Biochemist: What surface does this nanobody cover on its target, an ArsR family regulatory protein from Maritimibacter?

The target sequence is: MTAPDNRTLDLFEALGHPLRLRMVEMMAAVDDLACTTLEAELPIAKSTISYHVKILSQAGLIDVRRDGRWFNYRLRRDVLKDQLTDFAASLDQPRAASDARYSPAGAAGKRAG

The starting nanobody is: QVQLQESGGGLVQAGGSLRLSCAASGNISKDALLGWYRQAPGKEREFVASINGDGSTDYADSVKGRFTISRDNAKNTVYLQMNSLKPEDTAVYYCAVGFGLFGRRERGYPYWGQGTQVTVSS

Backbone model:
């Protein structure tokens, strides 16, 4: 089982694009972001915006709400914060003091679960 | 449709005080990073102050001790109290709303107001 690995990979894949990171930044400052705001502020086609919104949504990072024929986006900041916190905490997993039989090569291979 | 409107600018003598207000319309997150920037004629826009949702603050060295940022989430308003004003504080002051991932960088602020002029005469 590596469900945390899948979520972590999905997280970094979703955020690993300049446009999607910018979209997340725009959503993070507001409770709801109208699709028309993204269209007005980003110099790209509506279909390209929709493609990237879908990637963020499929990664579980945003909620998409339909209001008539318009869309509103909300960052699931609790999800994003929890995933980043969990990733950072995994780097603090206890390990034995430096073992003289091994060179320090980082925290290779140790995972909870 | 985030809209920011600054007010409270004006002409003031050196040593005087002004309080800037920035009213944000709509749906600003209580966790948003609220900031003030300024731009003097012929210069790049520079960071002045910011306040996080938890109330923690950051100030440019040039204003530290003289300026105080605060926020009122119930009114969706951020304030900048400017004391002991100097001629070099003369600038257009901009309110900005963003997310704190990028520190003081303007990249972290997707939403900006129109600006309010502050002029400090000697």

Structural biologist: It covers a target helix bearing Arg22, Glu25, Met26, Ala28 and Ala29, and the following loop, beginning with Val30, Asp31 and Asp32. The binder's CDR1 pairs backbone to backbone where helix meets loop, while CDR3 lies against the helix. Numbering runs sequentially along each chain, without an antibody scheme. All structures and binding effects here are computed, not measured.

Biochemist: What does F99D do in CDR3?

Structural biologist: Predicted affinity is lower than for the starting design. The binder's Phe99 rests on target Ala28, and with aspartate there the nanobody cannot be placed reliably. A carboxylate is probably a poor partner for that small nonpolar surface.

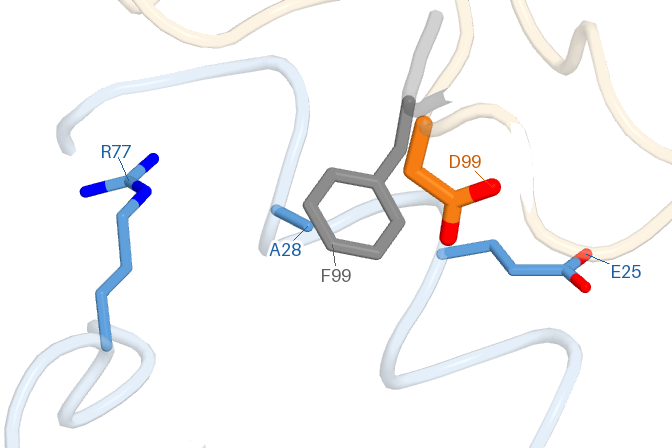
F99D near target Glu25, Ala28 and Arg77, with the old side chain gray, the new one orange and target residues blue. Only one of the repeated predictions is pictured each time, with dashes for its possible hydrogen bonds; the text follows the consensus of the predictions, so the two can differ.

Biochemist: How about S29E+F102R, one mutation in CDR1 and one in CDR3?

Structural biologist: The pair scores below the start. Binder Ser29 shares a backbone hydrogen bond with target Ala29, and binder Phe102 lies against target Glu25. The mutant has no dependable binding geometry. The new glutamate might be repelled by target Asp31, but the two effects cannot be separated.

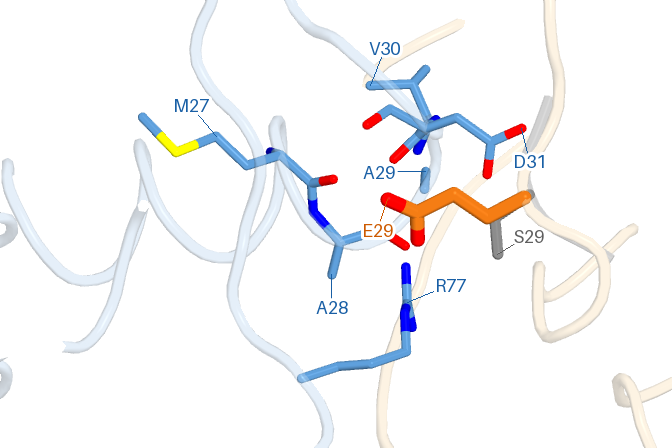
S29E laid onto the earlier pose, near target Ala29, Val30, Asp31 and Arg77.

Biochemist: And V97I, at the base of CDR3?

Structural biologist: It is predicted to be deleterious. The binder's valine only grazes target Ala29, yet one extra carbon leaves the docking uncertain. So faint a contact does not explain the result.

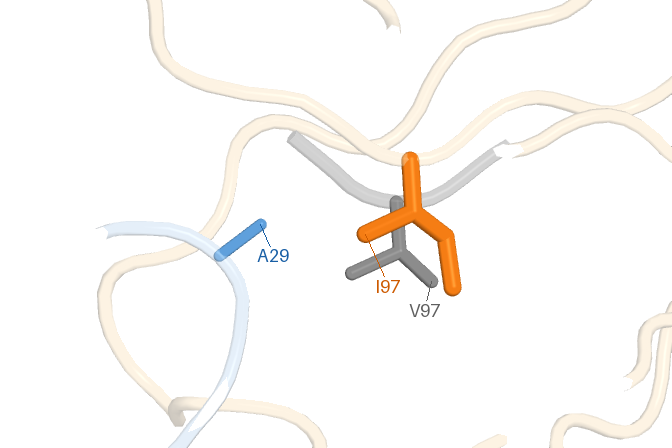
V97I beside target Ala29.

Biochemist: What happens with R107G+Y111R in CDR3?

Structural biologist: Predicted affinity is lower. Binder Arg107 forms a salt bridge with target Glu25, while binder Tyr111 covers target Met26, Ala29 and Val30 and hydrogen-bonds to the Met26 backbone. With both replaced, no clear binding mode emerges. Losing either the charge pair or the aromatic cover could be responsible.

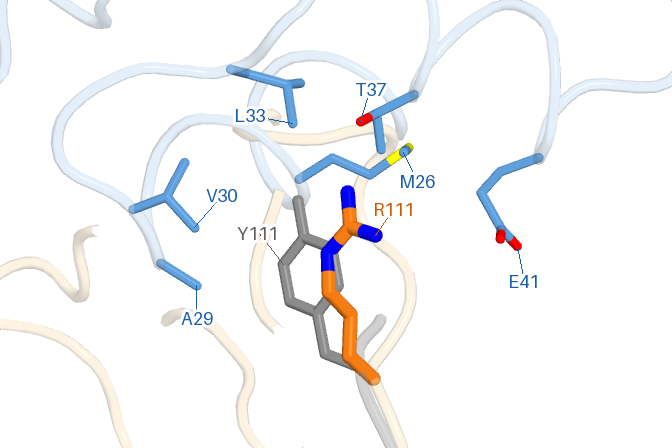
Y111R laid onto the earlier pose, near target Met26, Ala29 and Val30.

Biochemist: What about S29N+Y111W?

Structural biologist: It scores above the start and becomes the best design so far. Binder Asn29 keeps serine's backbone bond to target Ala29 and its contact with Val30, while adding a hydrogen bond to target Asp31 and packing against Arg77. Binder Trp111 holds on to target Met26 and trades tyrosine's Ala29 and Val30 contacts for Leu33, Thr37 and Glu41. The amide seems to suit the polar rim and the larger ring the broad patch beside it, though neither earns the credit alone.

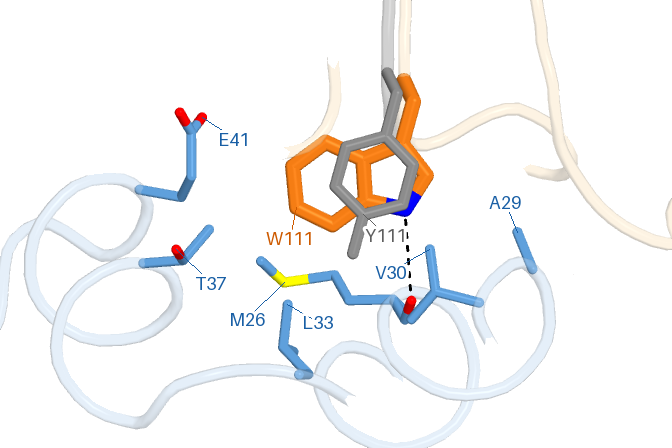
Y111W among target Met26, Leu33, Thr37 and Glu41.

Biochemist: With those carried forward, what does I28L do in CDR1?

Structural biologist: It is predicted to be harmful. Leucine, like isoleucine, merely brushes target Ala29, Val30 and Asp31, and binder Pro110 even gains a contact with target Glu25. The contacts offer no explanation.

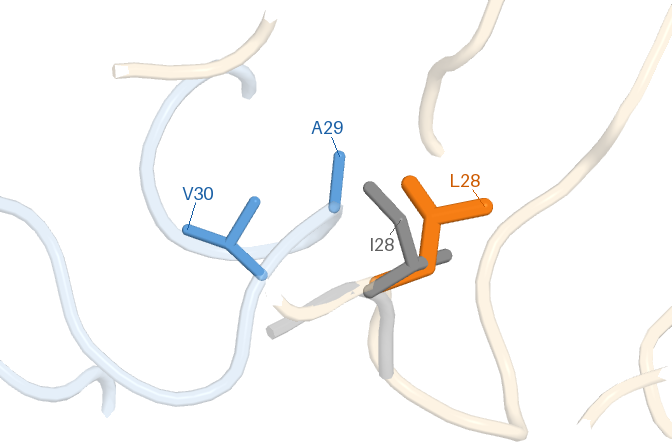
I28L near target Ala29 and Val30.

Biochemist: And P110I in CDR3?

Structural biologist: Predicted affinity is higher, so the mutation stays. The binder's proline leans on target Met26, whereas isoleucine reaches both Met26 and Glu25. That wider coverage of the helix may outweigh the loss of the hydrogen bond from binder Trp111 to the target's Met26 backbone.

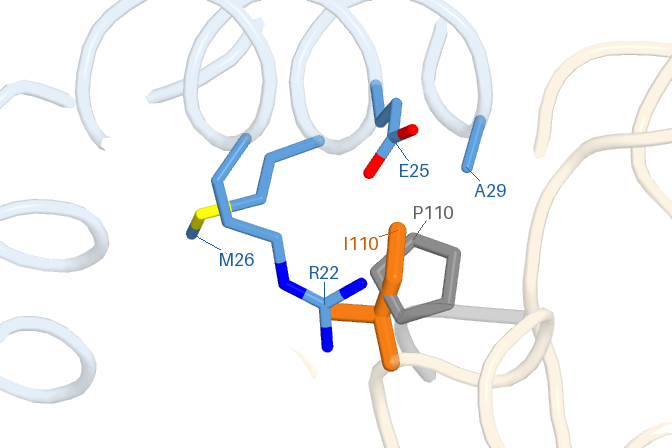
P110I beside target Arg22, Glu25, Met26 and Ala29.

Biochemist: How does I28V+W111R fare?

Structural biologist: It scores far below the best design so far. Binder Ile28 hardly meets the target, but Trp111 now covers target Met26, Val30 and Leu33 and hydrogen-bonds to Glu41. The mutant finds no convincing placement. Arginine on that hydrophobic patch is the likelier cause, although neither design containing it tests it alone.

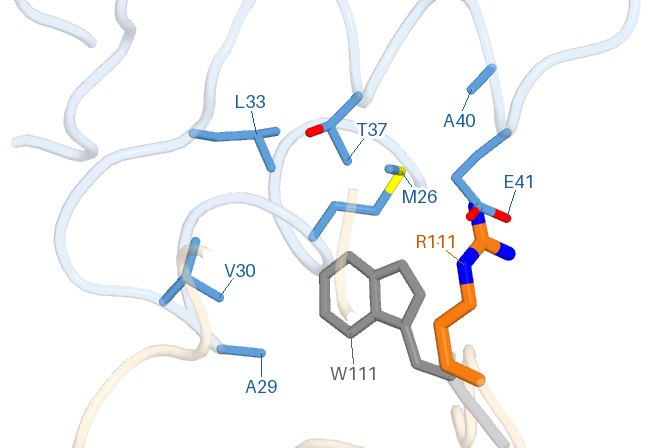
W111R laid onto the earlier pose, near target Met26, Val30, Leu33 and Glu41.

Biochemist: What about I28M by itself?

Structural biologist: Predicted affinity is lower. Methionine makes the same glancing contacts as isoleucine with target Ala29, Val30 and Asp31. Perhaps isoleucine's shape supports CDR1 from within, which would also fit the leucine result.

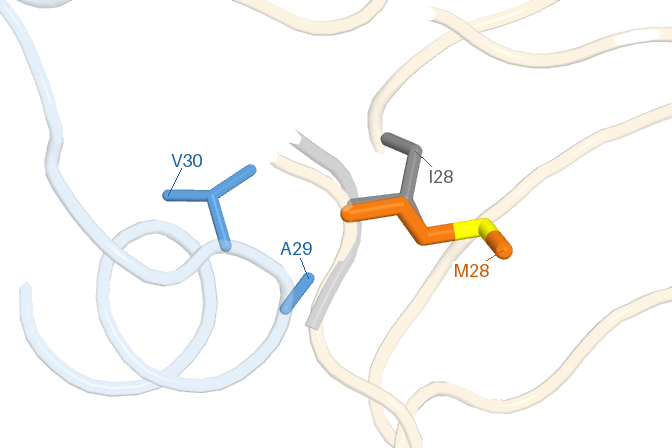
I28M near target Ala29 and Val30.

Biochemist: And N27Q+Y109D?

Structural biologist: That pair is predicted to be strongly deleterious. In CDR1, Asn27 lies against target Asp31 and pairs with its backbone, while in CDR3, Tyr109 just skims target Arg22. The mutant's position on the target is unresolved, so I cannot tell whether the longer amide or the swap of a ring for a charge matters more.

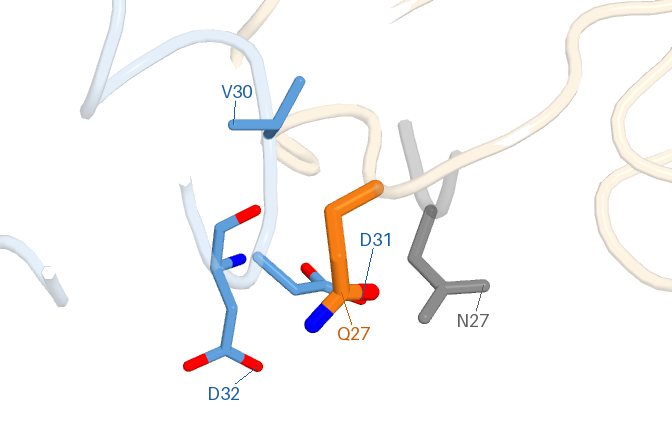
N27Q laid onto the earlier pose, near target Val30, Asp31 and Asp32.

Biochemist: What comes of replacing two glycines with G26T+G108Q?

Structural biologist: The combination is predicted to be beneficial, and both mutations are kept. Neither glycine has a consistent target contact. Binder Thr26 now lightly touches target Val30 and Asp32, while binder Gln108 still has no lasting partner. Replacing glycines may stiffen the loops, but the contacts alone say little.

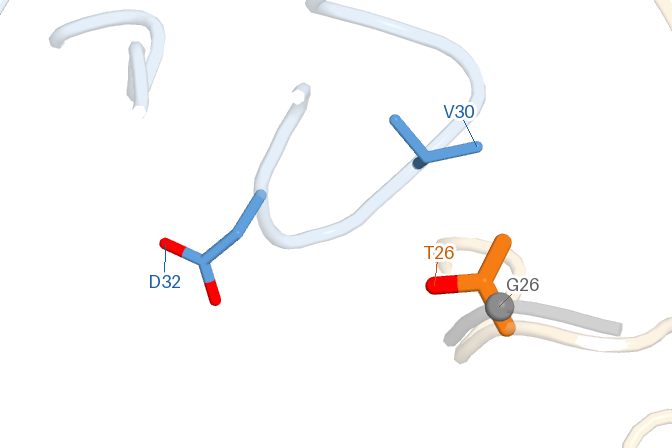
G26T beside target Val30 and Asp32.

Biochemist: What does G98R+I110Y do in CDR3?

Structural biologist: Predicted affinity is much lower. Binder Gly98 sits at the edge of target Ala29, and binder Ile110 rests here on target Arg22, Glu25 and Met26. With two bulkier side chains, no reliable complex is modelled, possibly because they crowd CDR3 off the helix.

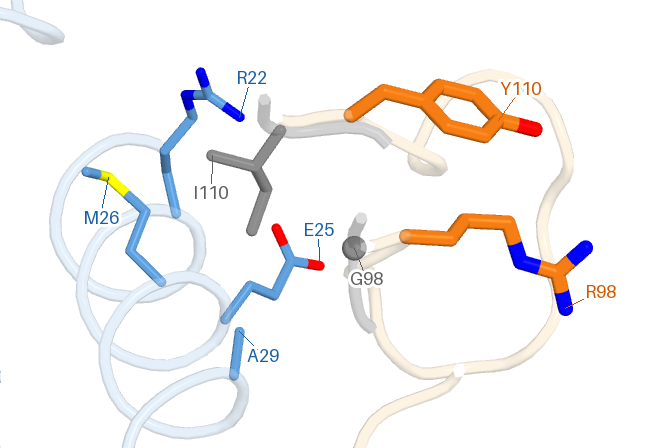
G98R+I110Y near target Arg22, Glu25, Met26 and Ala29.

Biochemist: And N27R in CDR1?

Structural biologist: It scores above the best design so far and takes its place. Arginine keeps asparagine's backbone pairing and packing with target Asp31. Its positive charge may complement the acidic target loop at Asp31 and Asp32, although no salt bridge appears.

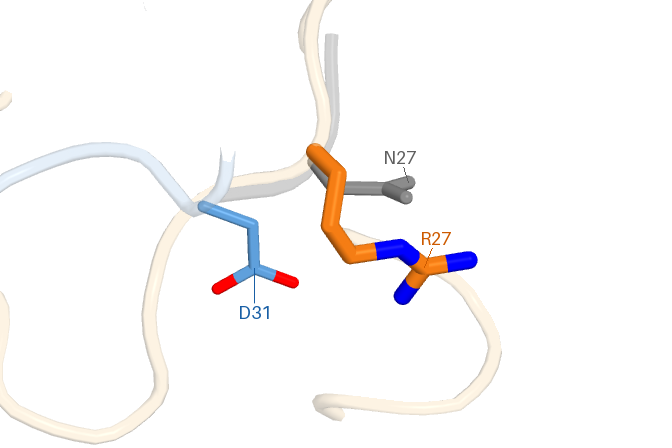
N27R beside target Asp31.

Biochemist: How does G98A+I110R compare?

Structural biologist: It is predicted to be very harmful. Binder Ala98 grazes target Ala29 as glycine does, but binder Arg110 loses isoleucine's hold on target Glu25 and Met26. That lost packing is a plausible cause, despite a new contact between binder Trp111 and target Ala29. The added methyl at position 98 may contribute too.

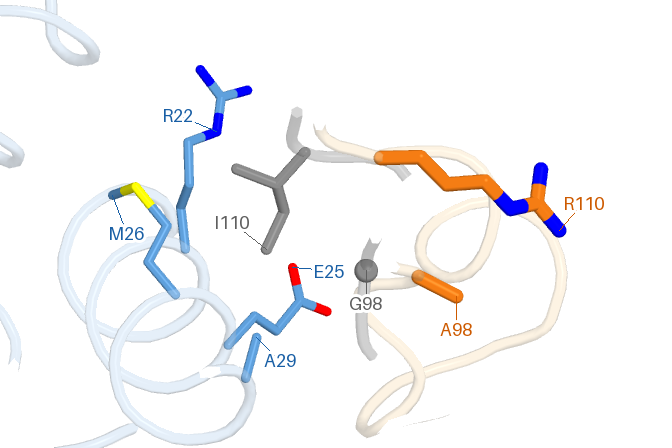
G98A+I110R near target Arg22, Glu25, Met26 and Ala29.

Biochemist: What about I28P+R107T?

Structural biologist: It scores far below the best design so far. Binder Arg107 by now only brushes target Arg22, as does threonine, and proline keeps the faint contacts of binder Ile28. Binder Ile110 even gains target Arg22, so the contacts do not account for the drop. Proline might strain CDR1 between its two backbone bonds to the target.

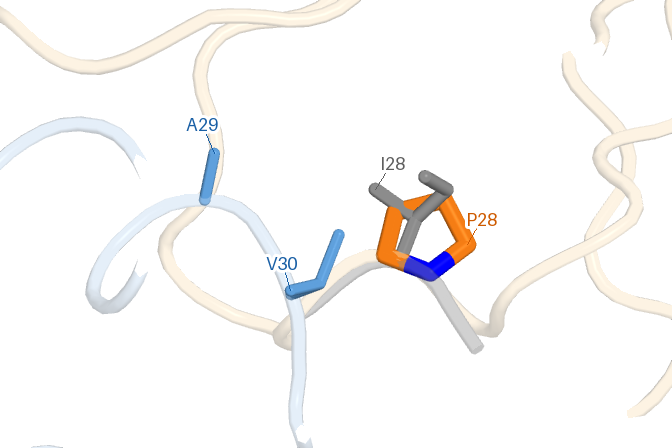
I28P near target Ala29 and Val30.

Biochemist: And G98I alone?

Structural biologist: Predicted affinity is much lower. Isoleucine loses glycine's light touch on target Ala29, and contacts shift across CDR3. Binder Phe99 moves from target Ala28 to Met26 and Ala29, and binder Leu101 gains a backbone hydrogen bond to target Glu25. Meanwhile, binder Ile110 leaves target Met26 and binder Trp111 leaves target Leu33. The loop probably needs glycine's small size or flexibility, consistent with the alanine and arginine designs.

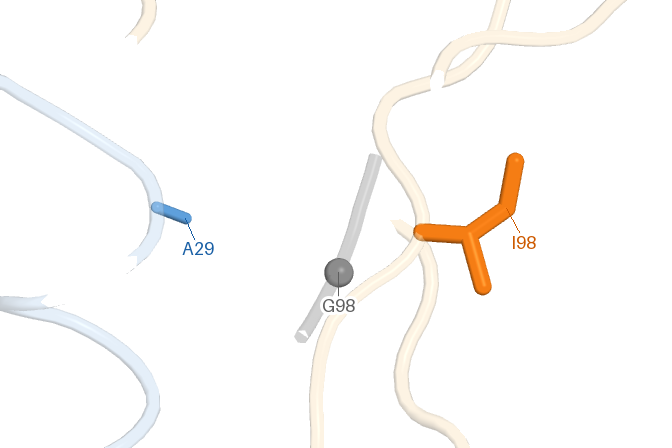
G98I beside target Ala29.

Biochemist: What does N29W do in CDR1?

Structural biologist: It is predicted to be deleterious. Tryptophan keeps the backbone bond and lies against target Ala29, Val30 and Arg77, but gives up asparagine's hydrogen bonds to Asp31 and Arg77. Binder Val2 picks up target Val30, while binder Trp111 loses it and touches target Glu41 without hydrogen bonding. Extra bulk seems a poor exchange for those polar bonds.

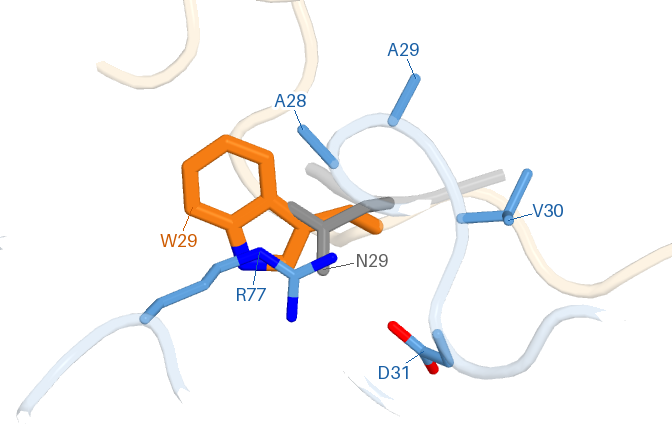
N29W among target Ala29, Val30, Asp31 and Arg77.

Biochemist: And N29L+I110D?

Structural biologist: The pair scores far below the best design so far, with no trustworthy binding geometry. Leucine cannot reproduce asparagine's side-chain hydrogen bonds to target Asp31 and Arg77. Aspartate replaces isoleucine's packing on target Glu25 and Met26 with a charge that Glu25 would likely repel. Either could be costly.

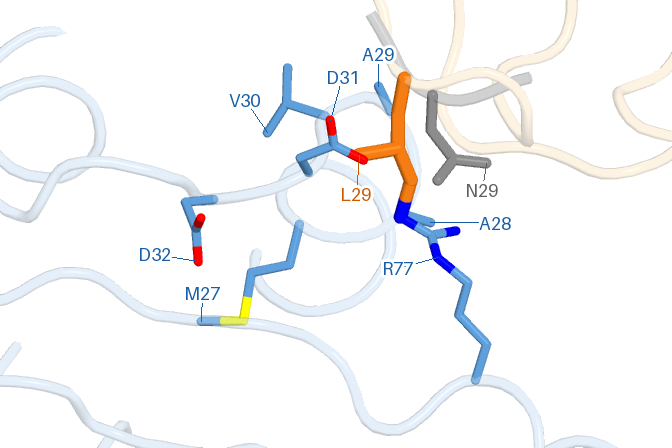
N29L laid onto the earlier pose, near target Ala29, Val30, Asp31 and Arg77.

Biochemist: Which design comes out best overall?

Structural biologist: The one carrying G26T+N27R+S29N+G108Q+P110I+Y111W. Its predicted affinity is far higher than the start's, and its modelled interface is moderately confident.

Its sequence is: QVQLQESGGGLVQAGGSLRLSCAASTRINKDALLGWYRQAPGKEREFVASINGDGSTDYADSVKGRFTISRDNAKNTVYLQMNSLKPEDTAVYYCAVGFGLFGRRERQYIWWGQGTQVTVSS

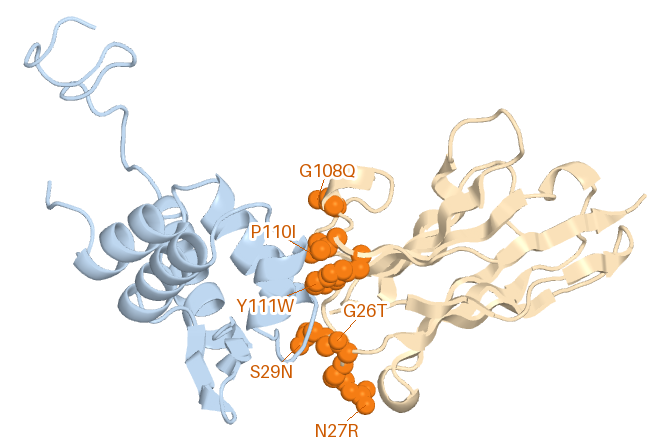
The whole final complex, with the target pale blue, the binder pale orange and side chains that differ from the start as orange spheres.

Biochemist: So what does this target want from a binder?

Structural biologist: The predictions favor a polar CDR1 and a hydrophobic face on CDR3. Binder positions 27 and 29 pair with the target backbone, with arginine preferred at 27 beside the acidic loop and asparagine at 29 bridging target Asp31 and Arg77. In CDR3, they favor phenylalanine at 99 over target Glu25 and Ala28, isoleucine at 110 over target Glu25 and Met26, and tryptophan at 111, covering target Met26, Val30, Leu33 and Thr37 while hydrogen-bonding to Glu41.

They also favor leaving binder Ile28, Val97 and Gly98 alone, however little these touch the target. They argue against hydrophobic replacements at binder position 29 and against charges at 99, 110 and 111, although the evidence for those last two comes only from paired mutations.